# Fitting a nanobody to the helices and strands of a plasmid stabilization protein

A protein surface that mixes apolar and charged groups sets a binder competing tasks. Covering hydrocarbon releases ordered water, but covering a charge or a hydrogen-bonding group is costly unless the binder supplies a partner. The site on this plasmid stabilization protein poses both problems, with aliphatic, aromatic, acidic and basic side chains spread across neighbouring helices and strands.

The target sequence is: MKYRLVYTHRAIRDIDALELKVKQRIGKTLLRYESDPLKYAEPLKQSELGSYRFRIGDYRVIFDLEGVQIVVLRVGHRREIYKR

The starting nanobody (VHH) is: ELQLVESGGGLVQAGGSLTVSCAASGSTSGINLMGWSRQAPGKERELVAEILSNGYTLYADTVKGRFTISRDNAKNTLYLQMNSLKPEDTAMYYCAAVERISSDLEYKFYWGQGTQVTVSG

Structure prediction before any mutation:
Amino acid sequence: MKYRLVYTHRAIRDIDALELKVKQRIGKTLLRYESDPLKYAEPLKQSELGSYRFRIGDYRVIFDLEGVQIVVLRVGHRREIYKR
Amino acid sequence: ELQLVESGGGLVQAGGSLTVSCAASGSTSGINLMGWSRQAPGKERELVAEILSNGYTLYADTVKGRFTISRDNAKNTLYLQMNSLKPEDTAMYYCAAVERISSDLEYKFYWGQGTQVTVSG
């Protein structure tokens, strides 16, 4: 069973605010995580933002799982992403 | 280039129903999501509903259970069925599409010109 990344409107706005080098690093890492997302995922204790996160350097990717779909909800720096 | 044209707005009584449509023309390859946003006078534009390329849907809390987003891929048309309408649903409704322009998480937004929905008490 192969997982697929999909992105919400809010996640895309989050990504657009990032520098190009950061977007490229996150994109490359997410492609690697896509093959086995539960290996890299951390459950979130408070699910207001979403159910899981990936850690990519100082950045976080918040997502839900819908079957084999990795629904990316938020992307941002660890200092900023939880404030909103 | 992608063009979006909304239609179906109008005047409707509170408690009534209305469907707005968004016809997409031009190149549609690479579209990641389509969605509806609305803007009432004096307020910021807010996301109402979106449907991702995989069919996953999201709704604003204020419209959950009353509004349904759907897409007809054969017609390249996005719909928003609005039921149990309230005066606070009065707004200009905008269609949006987001195209994936590269594998490096680069996206382009397209917006329509909007269609007015007015709900009278």

Residues are numbered sequentially along each chain, without an antibody numbering scheme. Each mutant is made from, and compared with, the best design so far, called the template. All interfaces are modelled, and their effects on binding are predicted rather than measured.

## Ser53Arg

There is reason to expect that Ser53Arg, in the binder's CDR2 loop, makes binding neither stronger nor weaker. A long cationic side chain replaces a small hydroxyl-bearing one, but neither version can be placed reliably on the target, so their contacts cannot be compared. The starting design remains the template.

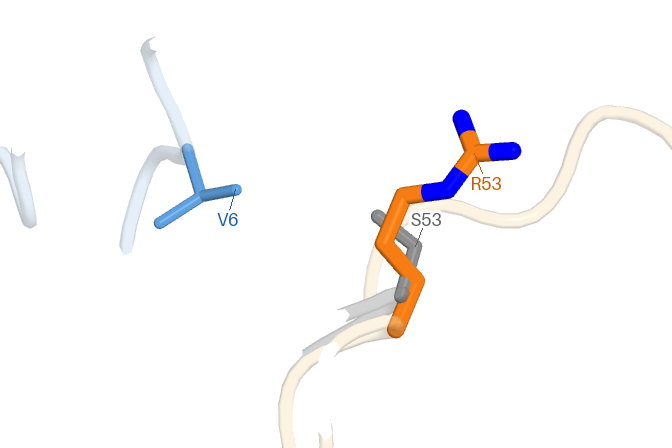
Ser53Arg is shown near target Val6, with the old side chain in gray, the new one in orange and the target in blue. Only one of the repeated predictions is pictured each time, with dashes for its possible hydrogen bonds; some don't hold up in repeat predictions, and the text doesn't count them.

## Tyr107Arg

Engineered into the template's CDR3, Tyr107Arg leaves predicted binding about where it was. Trading an aromatic ring for a flexible cation is a substantial chemical change, yet the binding geometry stays uncertain, and the swap is not kept.

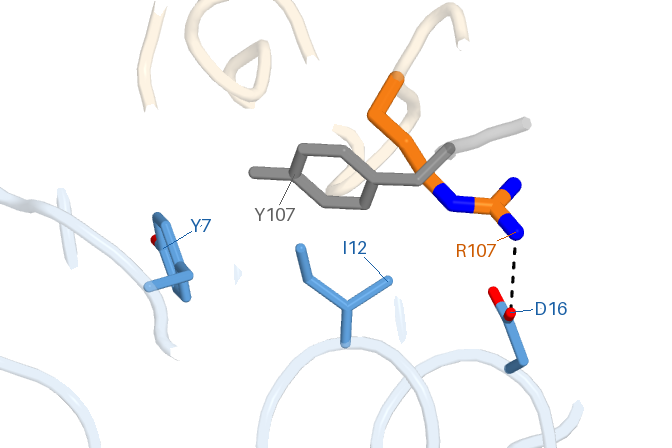
Tyr107Arg is shown with target Tyr7, Ile12 and Asp16.

## Glu106Trp

As a result of Glu106Trp in CDR3, predicted affinity falls. The swap removes a negative charge and adds a bulky indole, either of which might disturb the loop, but there are no dependable contacts to explain the decline. The binder keeps Glu106.

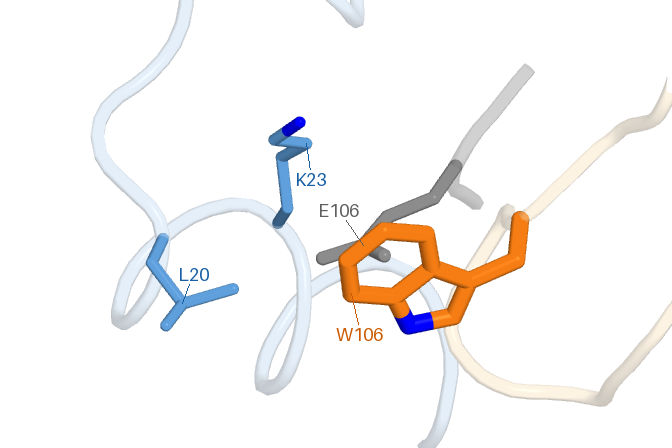
Glu106Trp is shown with target Leu20 and Lys23.

## Asp104Ala

Asp104Ala is expected to make little difference to binding. Removing this CDR3 carboxylate leaves the nanobody's placement as unsettled as before, and the template is unchanged.

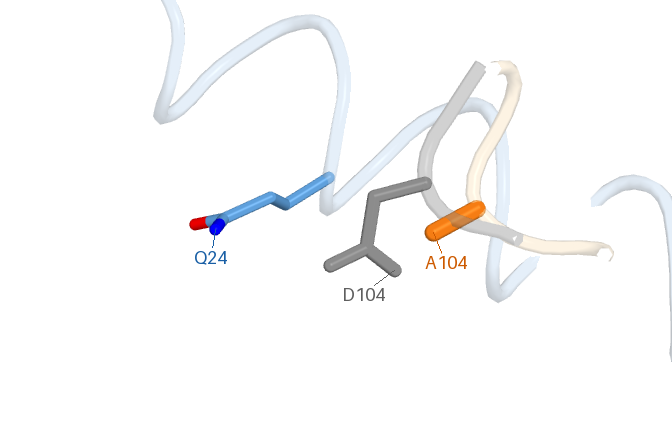
Asp104Ala is shown with target Gln24.

## Leu58Phe

Introduced into CDR2, Leu58Phe neither tightens nor loosens modelled binding. The side chain stays hydrophobic while becoming larger and planar, but no well-defined complex emerges, and the binder retains Leu58.

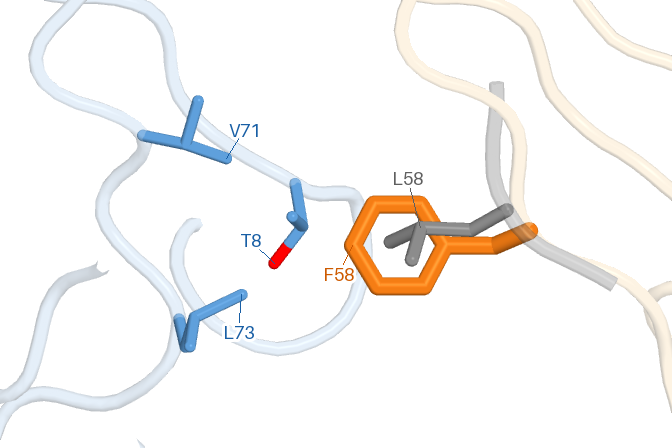
Leu58Phe is shown with target Thr8, Val71 and Leu73.

## Leu105Gln

With Leu105Gln, some computed affinity is lost. A polar amide replaces a hydrocarbon branch of similar size, which suggests that this CDR3 position benefits from being apolar. Neither complex is defined well enough to confirm that through contacts. Leucine stays.

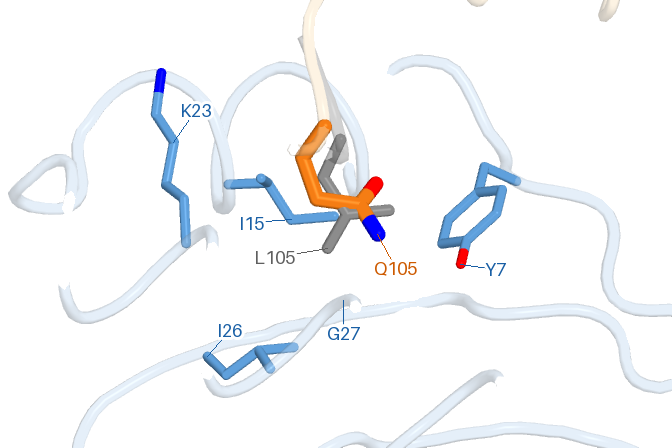
Leu105Gln is shown with target Tyr7, Ile15, Lys23, Ile26 and Gly27.

## Phe109Tyr

There is reason to expect that Phe109Tyr, in CDR3, makes binding stronger. The previously ill-defined complex now has a credible geometry, in which binder Tyr109 lies against His9 and Ile12 of a target helix. Only a hydroxyl has been added, so a more polar side chain may suit this location, although ring contacts alone do not explain the gain. This mutant becomes the template.

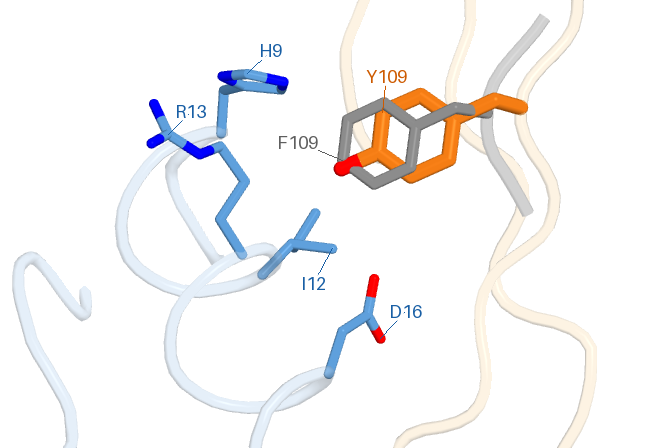
Phe109Tyr is shown with target His9, Ile12, Arg13 and Asp16.

## Tyr107Phe

Engineered into the template, Tyr107Phe greatly tightens predicted binding. Binder Tyr107 rests against target Ile12, whereas Phe107 also reaches target Tyr7 and Ile15. These residues form a largely apolar patch between strand and helix. Without a hydroxyl that needs water or a hydrogen-bond partner, the ring can probably settle further into it. The swap is carried forward.

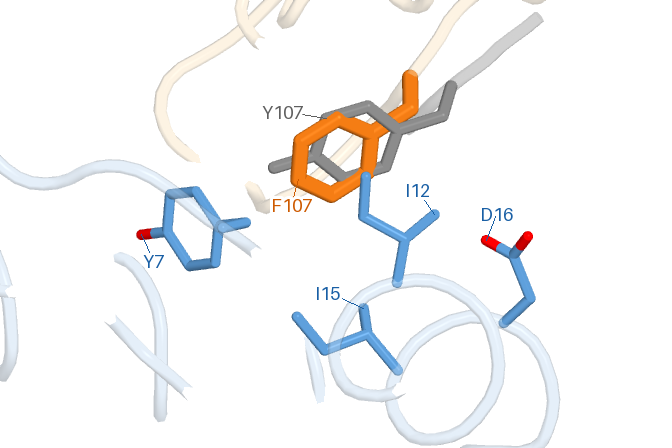
Tyr107Phe is shown with target Tyr7, Ile12, Ile15 and Asp16.

## Arg100Leu

As a result of Arg100Leu in CDR3, modelled affinity is gained. Arginine leans against target Tyr7, while leucine only grazes it, and binder Tyr109 also loses its packing against target Ile12. The contacts therefore do not account for the improvement. One possibility is relief from holding a flexible, charged group beside an apolar patch. Leu100 joins the template.

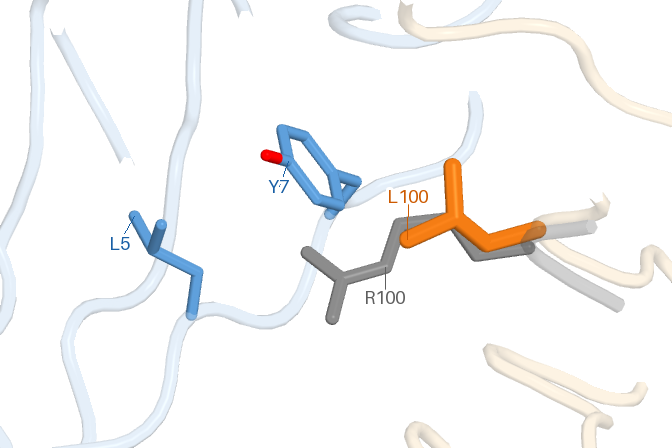
Arg100Leu is shown with target Leu5 and Tyr7.

## Phe107Leu

Phe107Leu is expected to make binding much weaker. Leucine keeps the contact with target Ile12 but gives up Tyr7 and Ile15, meeting the acidic Asp16 instead. Elsewhere, binder Leu100 and Leu105 gain packing against target Tyr7 and Lys23 respectively, and binder Ser103 forms a main-chain hydrogen bond with target Lys28, without making up the loss. The patch appears to need the breadth of a ring as well as hydrophobicity, and the template keeps Phe107.

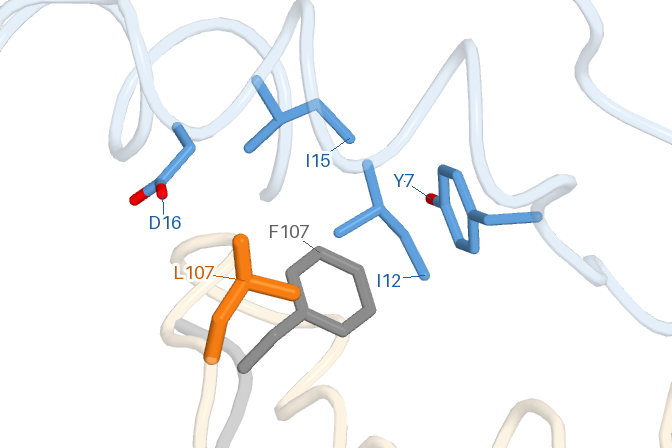
Phe107Leu is shown with target Tyr7, Ile12, Ile15 and Asp16.

## Tyr56Ser

Placed in CDR2, Tyr56Ser preserves predicted binding. The tyrosine's packing against target Glu66 and Val71 gives way to a hydrogen bond from serine to Glu66. Binder Asn54 also gains a hydrogen bond to that glutamate, while binder Leu52 loses touch with target Tyr7. New polar interactions plausibly offset the lost packing, and the template stands.

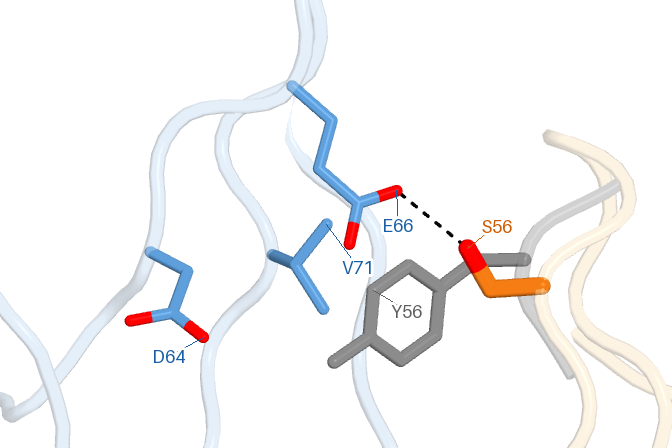
Tyr56Ser is shown with target Asp64, Glu66 and Val71.

## Leu52Trp

With Leu52Trp in CDR2, computed affinity drops sharply. Like leucine, tryptophan lies along target Val6, Tyr7 and Thr8. It even adds a hydrogen bond to the Tyr7 backbone, and binder Tyr109 regains contact with target Ile12. These contacts do not explain the loss, though the indole may be too bulky to sit there without strain. The binder retains Leu52.

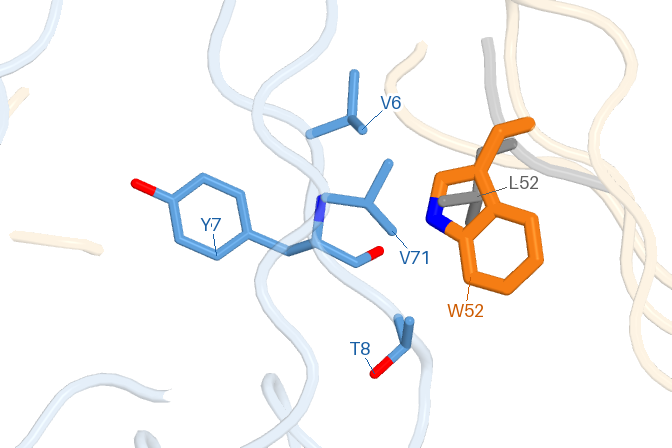
Leu52Trp is shown with target Val6, Tyr7, Thr8 and Val71.

## Glu50His+Tyr109Asn

There is reason to expect that Glu50His+Tyr109Asn makes binding far weaker. In CDR2, Glu50 touches target His9 and hydrogen-bonds to its backbone, whereas His50 touches target Thr8 and His9 without that bond. In CDR3, the template's Tyr109 hydrogen-bonds to target Asp16, whereas Asn109 finds no lasting partner. The lost bonds may contribute, but the cost cannot be assigned to either swap alone. Neither is kept.

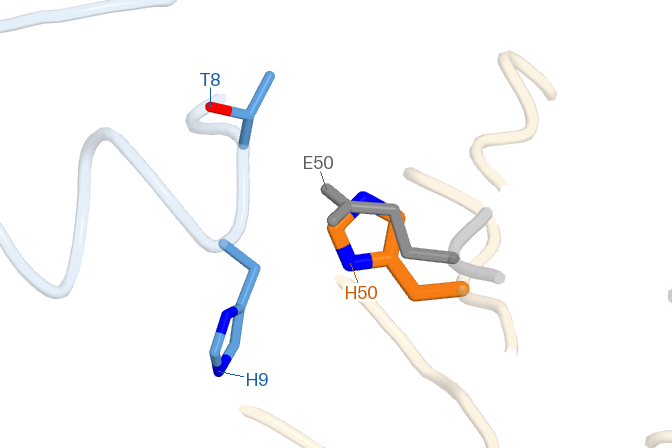
The Glu50His swap is shown with target Thr8 and His9.

## Tyr109Asp

Engineered into the template, Tyr109Asp roughly maintains modelled binding. Aspartate forfeits the hydrogen bond to target Asp16 and makes no persistent contact in its place, so that bond appears dispensable. This casts some suspicion on His50 in the preceding mutant, although aspartate and asparagine need not behave alike. Tyr109 stays in the template.

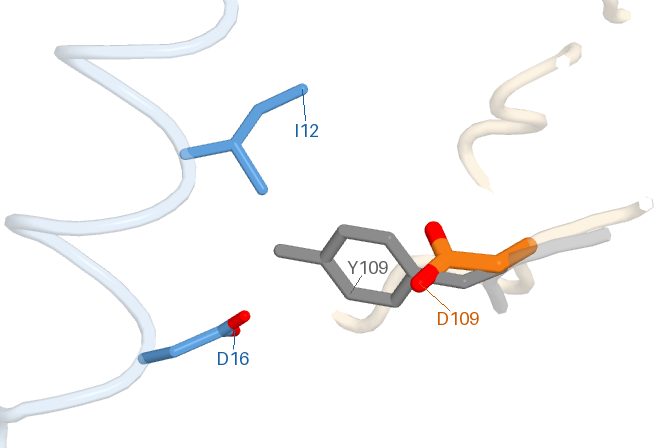
Tyr109Asp is shown with target Ile12 and Asp16.

## Asn54Tyr+Tyr56Arg

As a result of Asn54Tyr+Tyr56Arg in CDR2, predicted affinity rises. Where Asn54 meets only target Gln69, Tyr54 spreads over target Val6, Glu66, Gln69 and Val71 and hydrogen-bonds to Glu66. Arg56 keeps the former tyrosine's packing against target Glu66 and Val71 and adds salt bridges to Asp64 and Glu66. Binder Leu52, meanwhile, loses contact with target Tyr7.

Broader coverage and complementary charge both seem suited to these acidic strands, but neither swap is tested alone. They enter the template together.

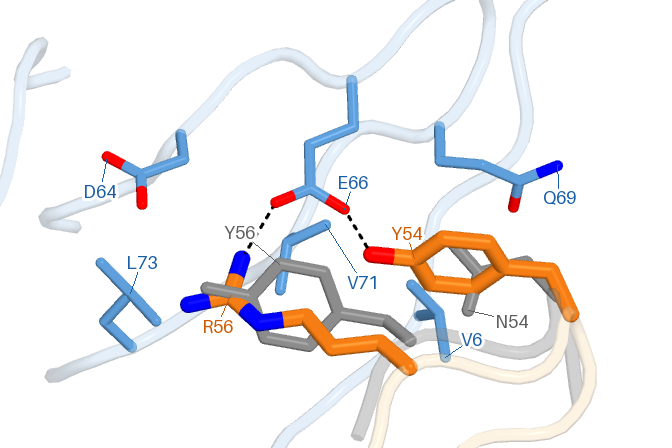
Asn54Tyr+Tyr56Arg is shown with target Val6, Asp64, Glu66, Gln69, Val71 and Leu73.

## Glu50Tyr

Glu50Tyr is expected to make binding neither stronger nor weaker. Tyrosine retains both the packing against target His9 and the hydrogen bond to its backbone, and it picks up target Thr8 as binder Leu33 lets go of that residue. The backbone bond may thus matter more here than a negative charge. The template keeps Glu50.

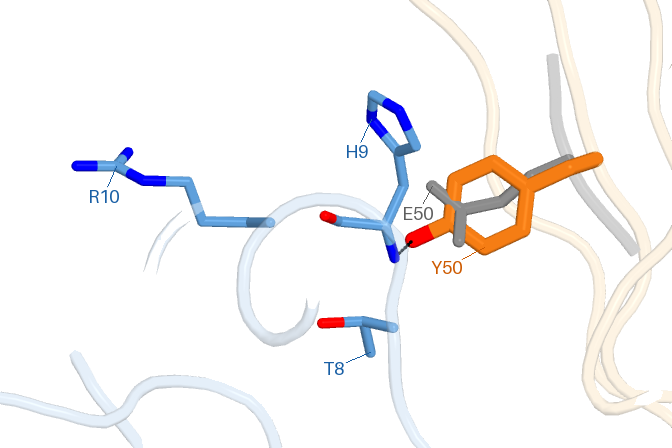
Glu50Tyr is shown with target Thr8, His9 and Arg10.

## Asp104Ser

Introduced into CDR3, Asp104Ser preserves computed binding. Aspartate and serine both rest against Gln24 on a target helix, suggesting that this contact does not depend on charge. The swap is not adopted.

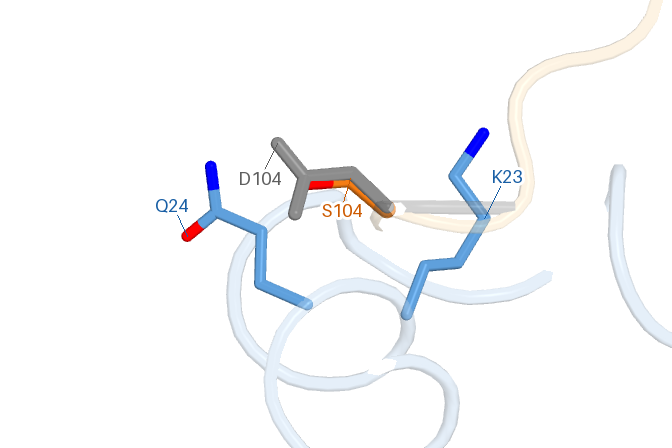
Asp104Ser is shown with target Lys23 and Gln24.

## Ser53Ile

With Ser53Ile, predicted affinity is neither gained nor lost. Either side chain merely brushes target Val6, so the extra hydrocarbon finds little to cover. Binder Leu33 loses its contact with target Ile12, and binder Tyr109 its hydrogen bond to target Asp16, at no evident net cost. Serine is retained.

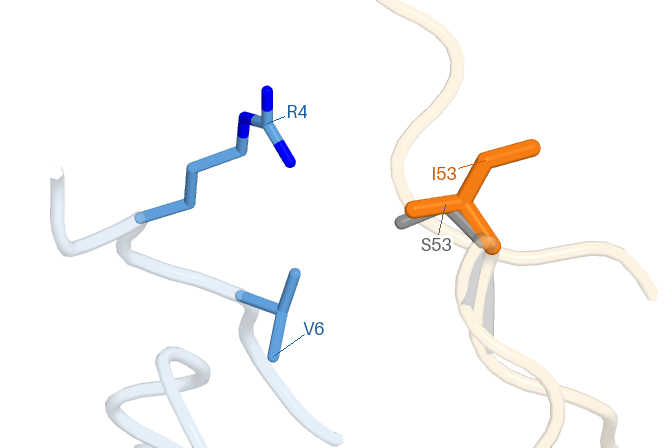
Ser53Ile is shown with target Arg4 and Val6.

## Asp104Ala in the current template

There is reason to expect that Asp104Ala, now made within a well-defined complex, again leaves binding about the same. Alanine meets target Gln24 just as aspartate does, which implies that even a polar group is optional here. The template is unchanged.

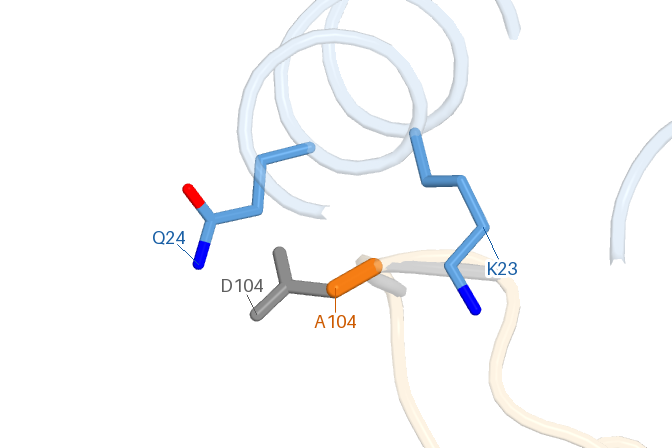
Asp104Ala is shown with target Lys23 and Gln24.

## Asn54Tyr+Tyr56Arg+Arg100Leu+Tyr107Phe+Phe109Tyr

The best design of the series combines these swaps. It is predicted to bind far better than the starting nanobody, and its interface is modelled with confidence.

Its sequence is: ELQLVESGGGLVQAGGSLTVSCAASGSTSGINLMGWSRQAPGKERELVAEILSYGRTLYADTVKGRFTISRDNAKNTLYLQMNSLKPEDTAMYYCAAVELISSDLEFKYYWGQGTQVTVSG

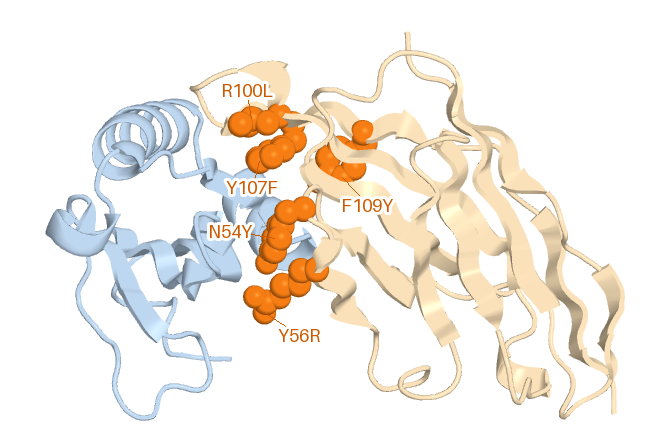
The whole complex is shown with the target in pale blue, the binder in pale orange and the side chains that differ from the start as orange spheres.

The predictions favor, above all, apolar CDR3 side chains against target Tyr7, Ile12 and Ile15. At binder position 107, phenylalanine does far better than either tyrosine or leucine. Binder Leu105 extends this cover to target Ile26 and Gly27, consistent with the poorer showing of glutamine. Binder Asn32, Leu33, Leu47 and Val98 also contact the stretch from target Tyr7 to Ile12, but their preferences are untested.

On the target's strands, the favored arrangement pairs an aromatic binder Tyr54 with a cationic Arg56, the latter facing target Asp64 and Glu66. Binder position 52 suits a moderately sized aliphatic residue, and position 50 accepts glutamate or tyrosine, both able to hydrogen-bond to the backbone of target His9. Elsewhere in the binder, leucine is preferred to arginine at 100 and tyrosine to phenylalanine at 109, where aspartate serves about as well as tyrosine. Positions 53 and 104 tolerate every swap tried.

The predictions argue against tryptophan at binder positions 52 and 106, against combining His50 with Asn109, and against giving up the apolar leucine at 105 or the plain phenyl ring at 107.